Student: Which surface of the target does this minibinder cover? The target is a Bradyrhizobium protein of the transcriptional coactivator p15/PC4 family.

Target: MTETARFNSRRSRQQRYREDALAGRLDVASDPAFATSPGDPLAEPRVVFQMWRGRQRTECIRLTISRLNGKAIGDLRIFFVTPTGHMQASKKGVAFSIEKLPDIRKALEKAEVIAIELDLIEAAP

Starting binder: EEEEKKKKFSFNFNFDFGDGFSGPQIAVAILINLFLASDSPMSERQLRRFLRAFARENGMSDSFVDEMVDEAFQ

This is the structural model for those sequences.
Amino acid sequence: MTETARFNSRRSRQQRYREDALAGRLDVASDPAFATSPGDPLAEPRVVFQMWRGRQRTECIRLTISRLNGKAIGDLRIFFVTPTGHMQASKKGVAFSIEKLPDIRKALEKAEVIAIELDLIEAAP
Amino acid sequence: EEEEKKKKFSFNFNFDFGDGFSGPQIAVAILINLFLASDSPMSERQLRRFLRAFARENGMSDSFVDEMVDEAFQ
């Protein structure tokens, strides 16, 4: 029910706006916040990675790169399939500047080593 | 019981990092998000232990990690 949306009133207008843009519910071409230059590889948001949760393909983790206020923004977020078959962005996600991506990658590599040391995952072949 | 705990992660967990945050700090939020979204067998206690170990190796305080995990689980 939409009444639980009141519980999320702390969500900023910018966060809601970004979520709508990632779901394709906004005309980003006409919004100055999403303006891009001709030939910009991010003229449209790009889905870089997607991993479905479970075999039913009703939720997925999606990594998207988009242009927001001139900056390239990465967004790792849960998307879900509506009853009508459309994908919608959820409120569960992390947005970050793509400039940080090399450092994030290195940090995640360290996290994998630690996870193996703690016996939380098996080492990759 | 465990099913209800997994459904409890439906609360609002949304981070929007500005330029003042390091790659490792952003990685903590990413790891929490992936844990909540996956069918991982890892418990909240295991996640917190893991993230604290990660924080120490990357110069982050336990308090930063604890605040992020608390936000995720309330």

Tutor: It covers the edge and face of a sheet, plus the neighboring helix. All structures and binding effects here are computed, not measured. Mutations are always the binder's, and the residues they contact are the target's.

Student: Take N33F with F50L. N33 hydrogen-bonds to K92's backbone; F50 lies against A111, I114, A115, L118 and L120. What is the predicted binding consequence?

Tutor: Improvement, and a large one. F33 spreads over I61, L76, R77, I78, G93 and V94, while L50 keeps I114 and A115. Covering the greasy sheet probably helps, though neither mutation is isolated. This becomes the current lead.

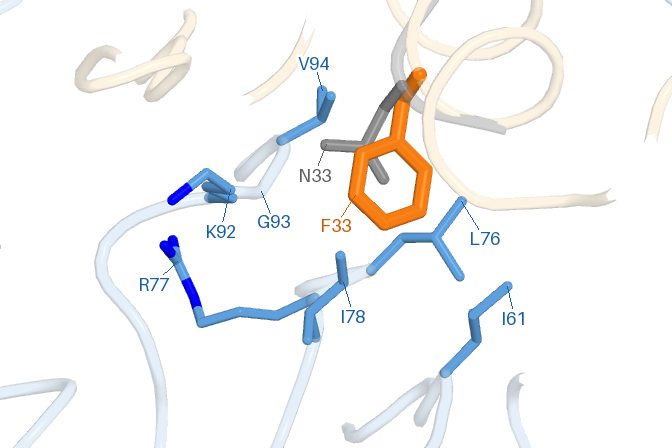
N33F near target I61, L76, I78 and V94, with the old side chain gray, the new orange and the target blue. Here and below, any dashes link polar atoms that lie close in one sampled model; the text follows the consensus of the predictions, so the two can differ.

Student: Before I order F15P with L31R, does it hurt binding? F15 pairs its backbone with G93 and A95; L31 touches L108.

Tutor: No, it's predicted to be essentially neutral, so the current lead stays. R31 keeps L108. Proline loses the pairing, but binder F11 now bonds to G93, perhaps compensating.

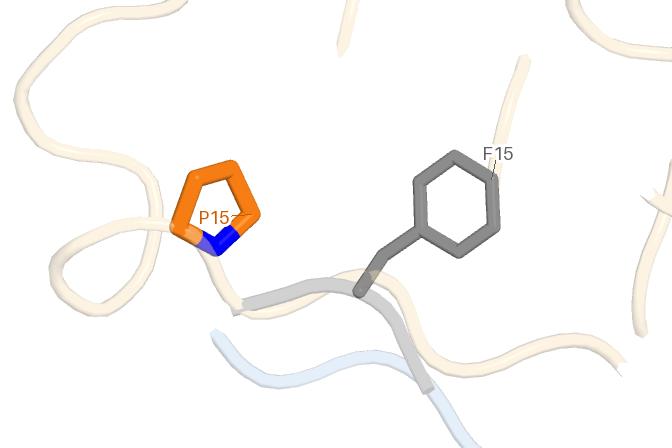
F15P, with no target residue close enough to draw.

Student: Which way do N12E and I26A shift affinity? N12 grazes K91; I26 contacts F96, K100 and I104.

Tutor: Neither way, as modelled. E12 meets K91 and A26 keeps only I104, so bulk at 26 seems dispensable here.

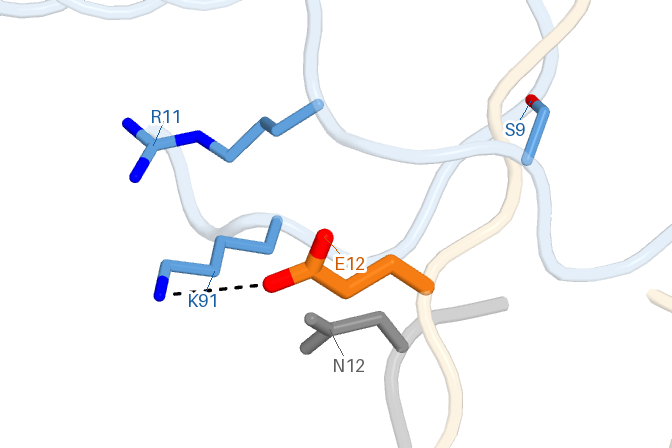
N12E near target S9, R11 and K91.

Student: A verdict on F9M, A29G, L36M and M68L? The old residues touch I78 and K92, V94, R53 faintly, and F7, respectively.

Tutor: Improvement, by prediction; all four join the current lead. M9 loses its contacts, G29 loosens, and M36 and L68 change little. Binder N58 and E71 gain hydrogen bonds to K110 and S9, so the benefit may be indirect.

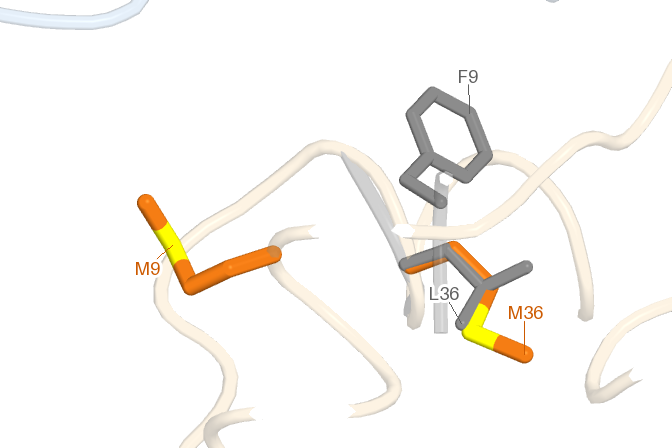
F9M and L36M, with no target residue within drawing range.

Student: Do F17R, I26L, Q46F and L50F hurt? F17 touches F7, V94 and F96 and pairs with A95. Q46 meets L120; I26 and L50 sit as before.

Tutor: Yes, predicted binding suffers badly. The binder shifts, and R17 only brushes K71 and S97, while the other three keep their partners. Losing the ring and pairing at 17 is a plausible cause.

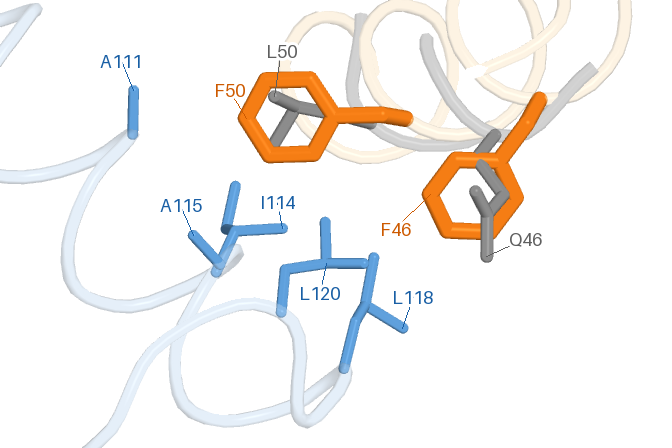
L50F and Q46F near target I114, A115 and L120.

Student: Which direction for N14S, D16F, F21Y and M60N? N14 bonds to R77, D16 touches Q15, F21 covers A5 through F7, and M60 grazes E3.

Tutor: Downward; predicted affinity drops. S14 bonds to E19 and K91, and F16 finds hydrophobic partners, but Y21 loses A5 and R6, and N60 disengages. The losses may outweigh the gains.

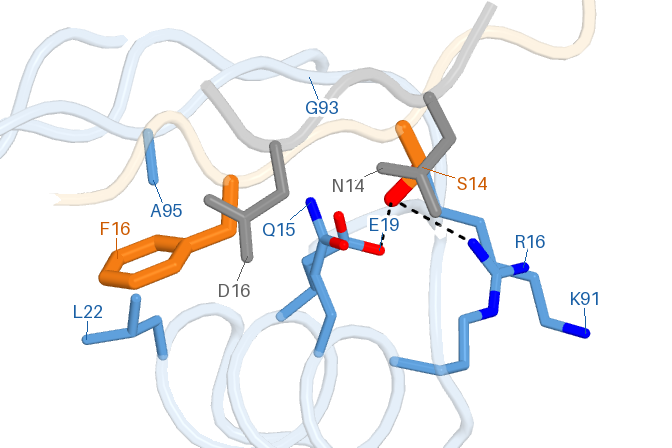
N14S and D16F near target Q15, E19, L22 and K91.

Student: Your verdict on F11K and V69L? F11 rests on I78 and K92; V69 has no lasting contact.

Tutor: No predicted change. K11 hardly engages, but binder M9 takes over both partners, possibly compensating.

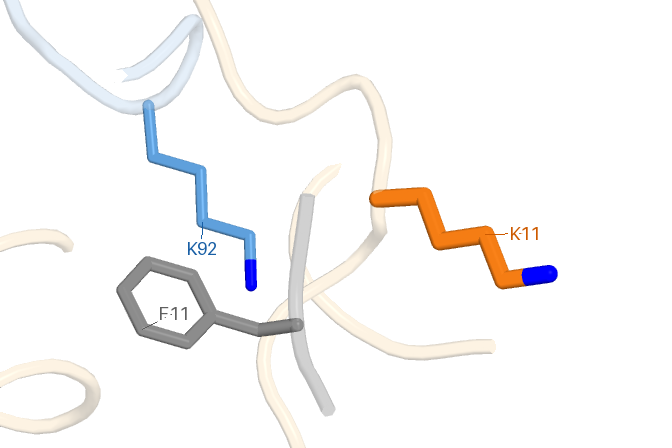
F11K beside target K92.

Student: Would N14R, D19E, L50K and L68W harm binding? N14 bonds to R77 and D19 to K71 and K100; L50 touches I114 and A115, and L68 touches F7.

Tutor: Yes, severely, in the prediction. R14 faces the like-charged R77, E19 loses K100, K50 loses I114 and W68 leaves F7. Repulsion and lost hydrophobic contact could both contribute.

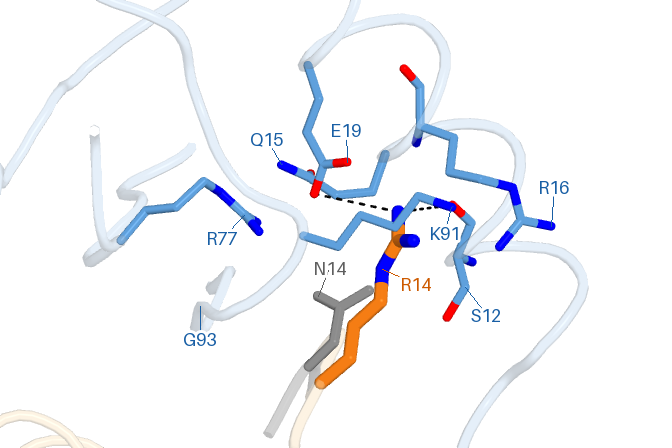
N14R near target Q15, E19, R77 and K91.

Student: Where does affinity go with F21Y, P24D, F33L and E67Y? F21 covers A5 through F7, P24 meets A107, F33 spans the sheet, and E67 is free.

Tutor: It's expected to stay level. Y21 and L33 cover less, perhaps offset by D24's salt bridge to K110 and Y67's contacts with T4 and F7.

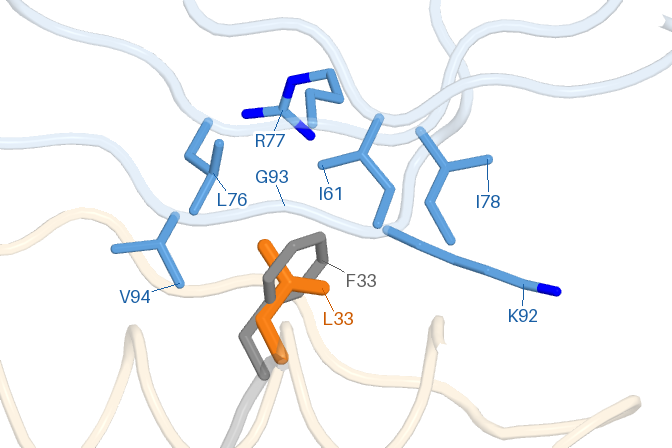
F33L near target L76, G93 and V94.

Student: What is the consequence of F11K with L47F? F11 touches I78 and K92; L47 has no target partner.

Tutor: None predicted. K11 skims K92, which binder M9 picks up, and F47 stays off the target, probably explaining the indifference.

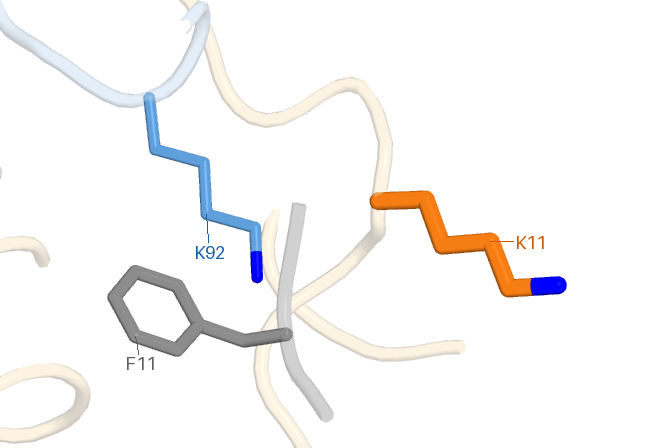
F11K next to target K92.

Student: Do G29P, F33L, E57Y and F64Y cost anything? G29 grazes V94, F33 spans the sheet, E57 touches I114, and F64 touches E3.

Tutor: No, this candidate is computed as neutral. L33 gives up V94, but P29 covers it, perhaps filling the gap. Y57 moves to K110 and Y64 disengages.

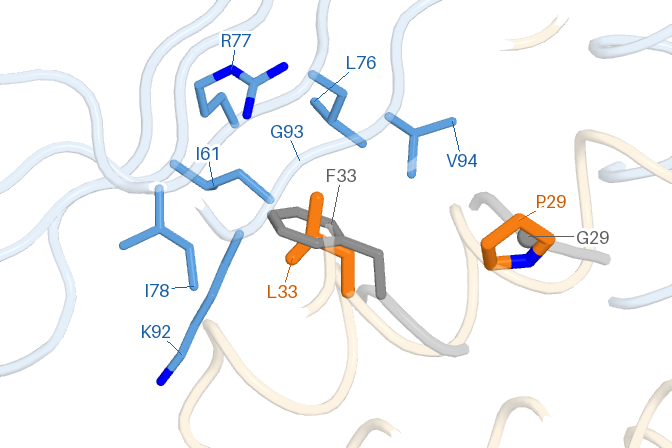
F33L and G29P near target I61, L76, I78 and V94.

Student: Up or down for K8R, D16F, F33V and F54L? K8 is free, D16 meets Q15, F33 spans the sheet, and F54 contacts A107, A111 and I114.

Tutor: Neither, by prediction. V33 covers less, F16 adds I73 and A95, L54 trades A107 for K110, and R8 brushes K92. These changes may cancel.

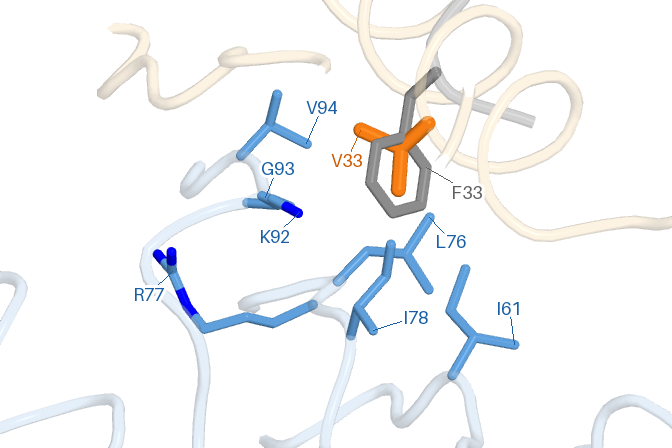
F33V near target L76, G93 and V94.

Student: Sum up F21Y, F33Y, D39E and D62L. Both rings sit as before; neither aspartate holds the target.

Tutor: No computed change. Y33 loses I61 but bonds to the I78 and K92 backbones, so a hydroxyl seems tolerable. Y21 keeps only its K100 bond, E39 grazes G54, and L62 is free.

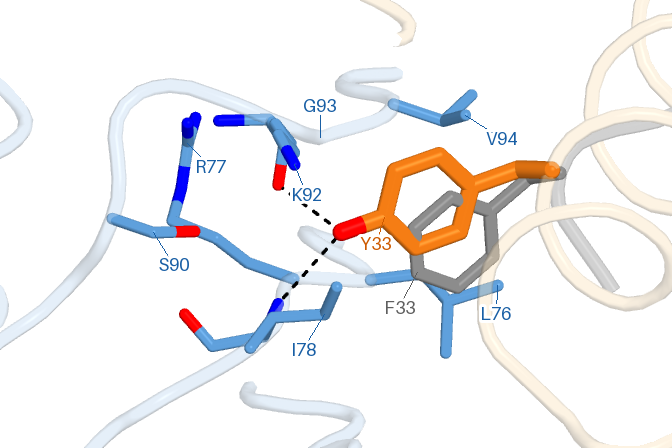
F33Y near target L76, I78 and K92.

Student: Is ordering N12F with F64W a risk to binding? N12 grazes K91; F64 touches E3.

Tutor: No, it's modelled as neutral. Neither new ring settles on the target, suggesting the old contacts matter little.

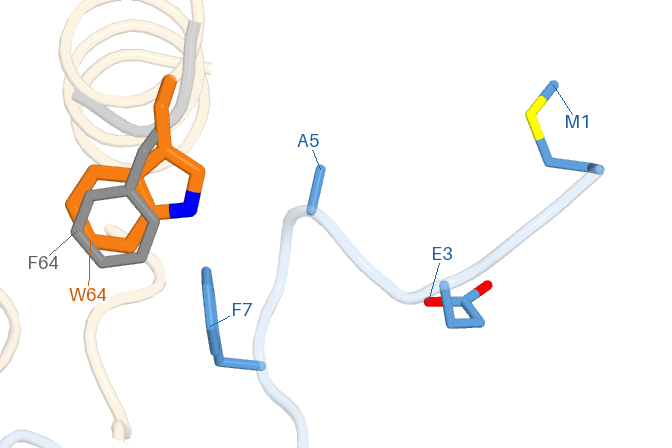
F64W near target M1, E3, A5 and F7.

Student: Predict the shift for F21Y, R49K, L50P and F64V. F21 covers A5 through F7, R49 meets L118, L50 meets I114 and A115, and F64 meets E3.

Tutor: Steeply downward in predicted affinity. Only Y21's K100 bond survives at these positions. Proline probably disrupts the binder's second helix.

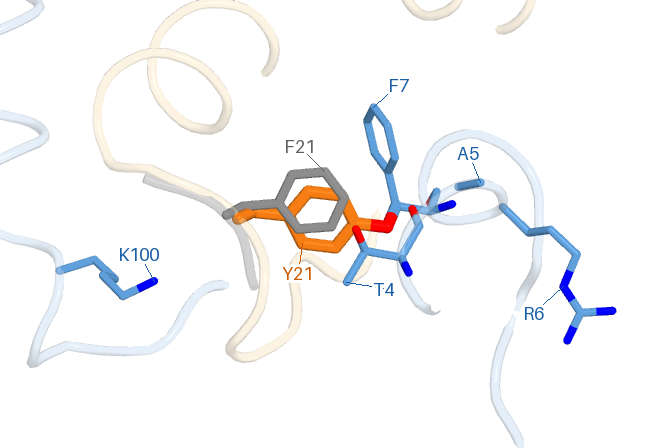
F21Y near target A5, R6, F7 and K100.

Student: A word for G23Y, I26L, E67F and L68P? G23 skims D103, I104 and A107; I26 touches F96, K100 and I104; E67 is free; L68 meets F7.

Tutor: Decline, predicted to be large. Y23 contacts D103 and A107, L26 keeps its partners, F67 stays free and P68 loses F7. Proline may distort the binder's third helix, or tyrosine may crowd the interface.

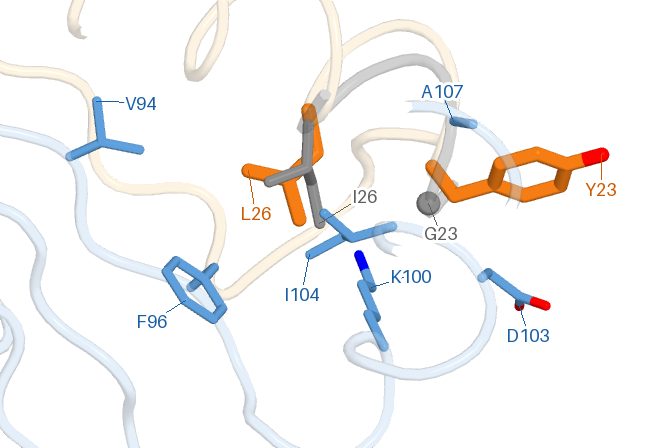
I26L and G23Y near target F96, D103, I104 and A107.

Student: Do N12D, F17W, M36Y and L50E hurt? N12 and M36 graze K91 and R53, F17 holds the sheet edge, and L50 touches I114 and A115.

Tutor: Yes, modelled binding suffers greatly. D12 gains salt bridges and Y36 bonds to K92, but the binder shifts, W17 loses the A95 pairing and E50 leaves both partners. New polar bonds apparently cannot replace those contacts.

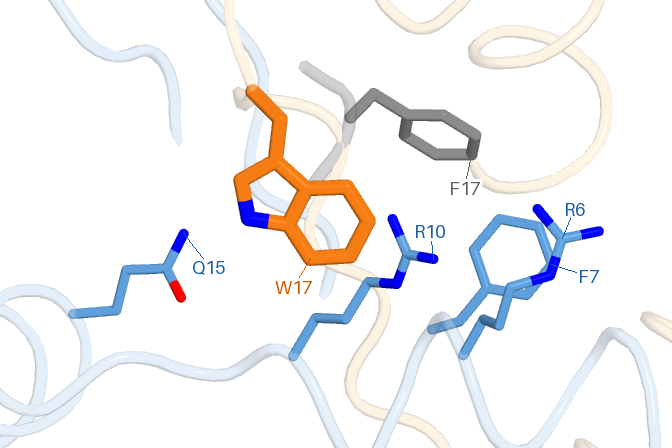
F17W near target R6, F7, R10 and Q15.

Student: Which direction for K7R, F11K, D62L and V69L? Only F11 holds the target, at I78 and K92.

Tutor: Upward; predicted affinity rises, and all four enter the current lead. K11 skims K92, binder M9 takes over I78 and K92, and the other three remain unengaged. That handover also occurs in a neutral candidate, so the contacts don't explain the gain.

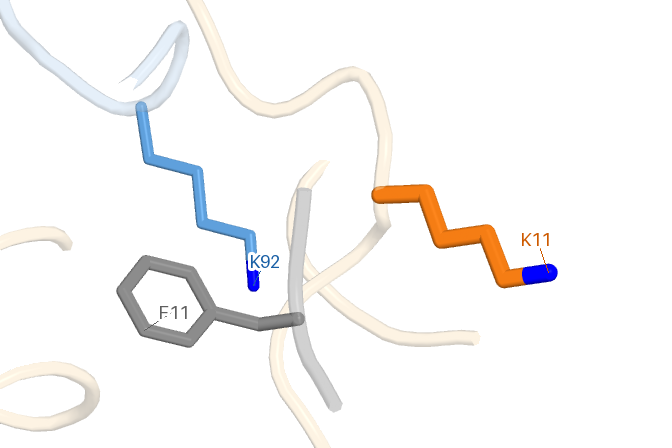
F11K alongside target K92.

Student: And L50R with L68F? L50 touches I114 and A115; L68 touches F7.

Tutor: Decline, and a steep one as computed. F68 keeps F7, while R50 trades its hydrophobic contacts for a salt bridge with E117, and binder M42 and Q46 lose L120. Charge probably fits this patch poorly.

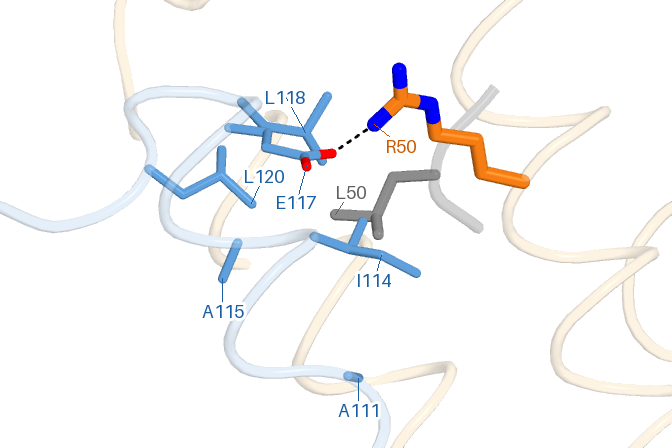
L50R near target I114, A115, E117 and L120.

Student: Which design is best overall?

Tutor: The one carrying K7R, F9M, F11K, A29G, N33F, L36M, F50L, D62L, M68L and V69L, predicted to bind far better than the start: EEEEKKRKMSKNFNFDFGDGFSGPQIAVGILIFLFMASDSPMSERQLRRLLRAFARENGMSLSFVDELLDEAFQ

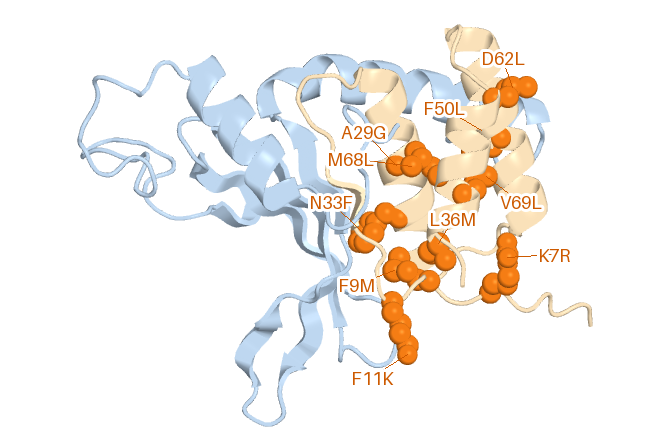
The final complex, target pale blue and binder pale orange, with side chains that differ from the start as orange spheres.

Student: So what does this target want?

Tutor: The predictions favor a hydrophobic side chain at binder position 33, over target L76, I78 and V94. Phenylalanine is retained, though leucine, valine and tyrosine appear in neutral candidates. They favor leucine at 50 against target I114 and A115, and phenylalanine at 17, with the binder's backbone pairing along target G93 and A95.

They disfavor charge at 50, arginine or tryptophan at 17, and proline at 50 or 68, and possibly a positive charge beside target R77. Every candidate combines mutations, so each of these preferences remains an inference.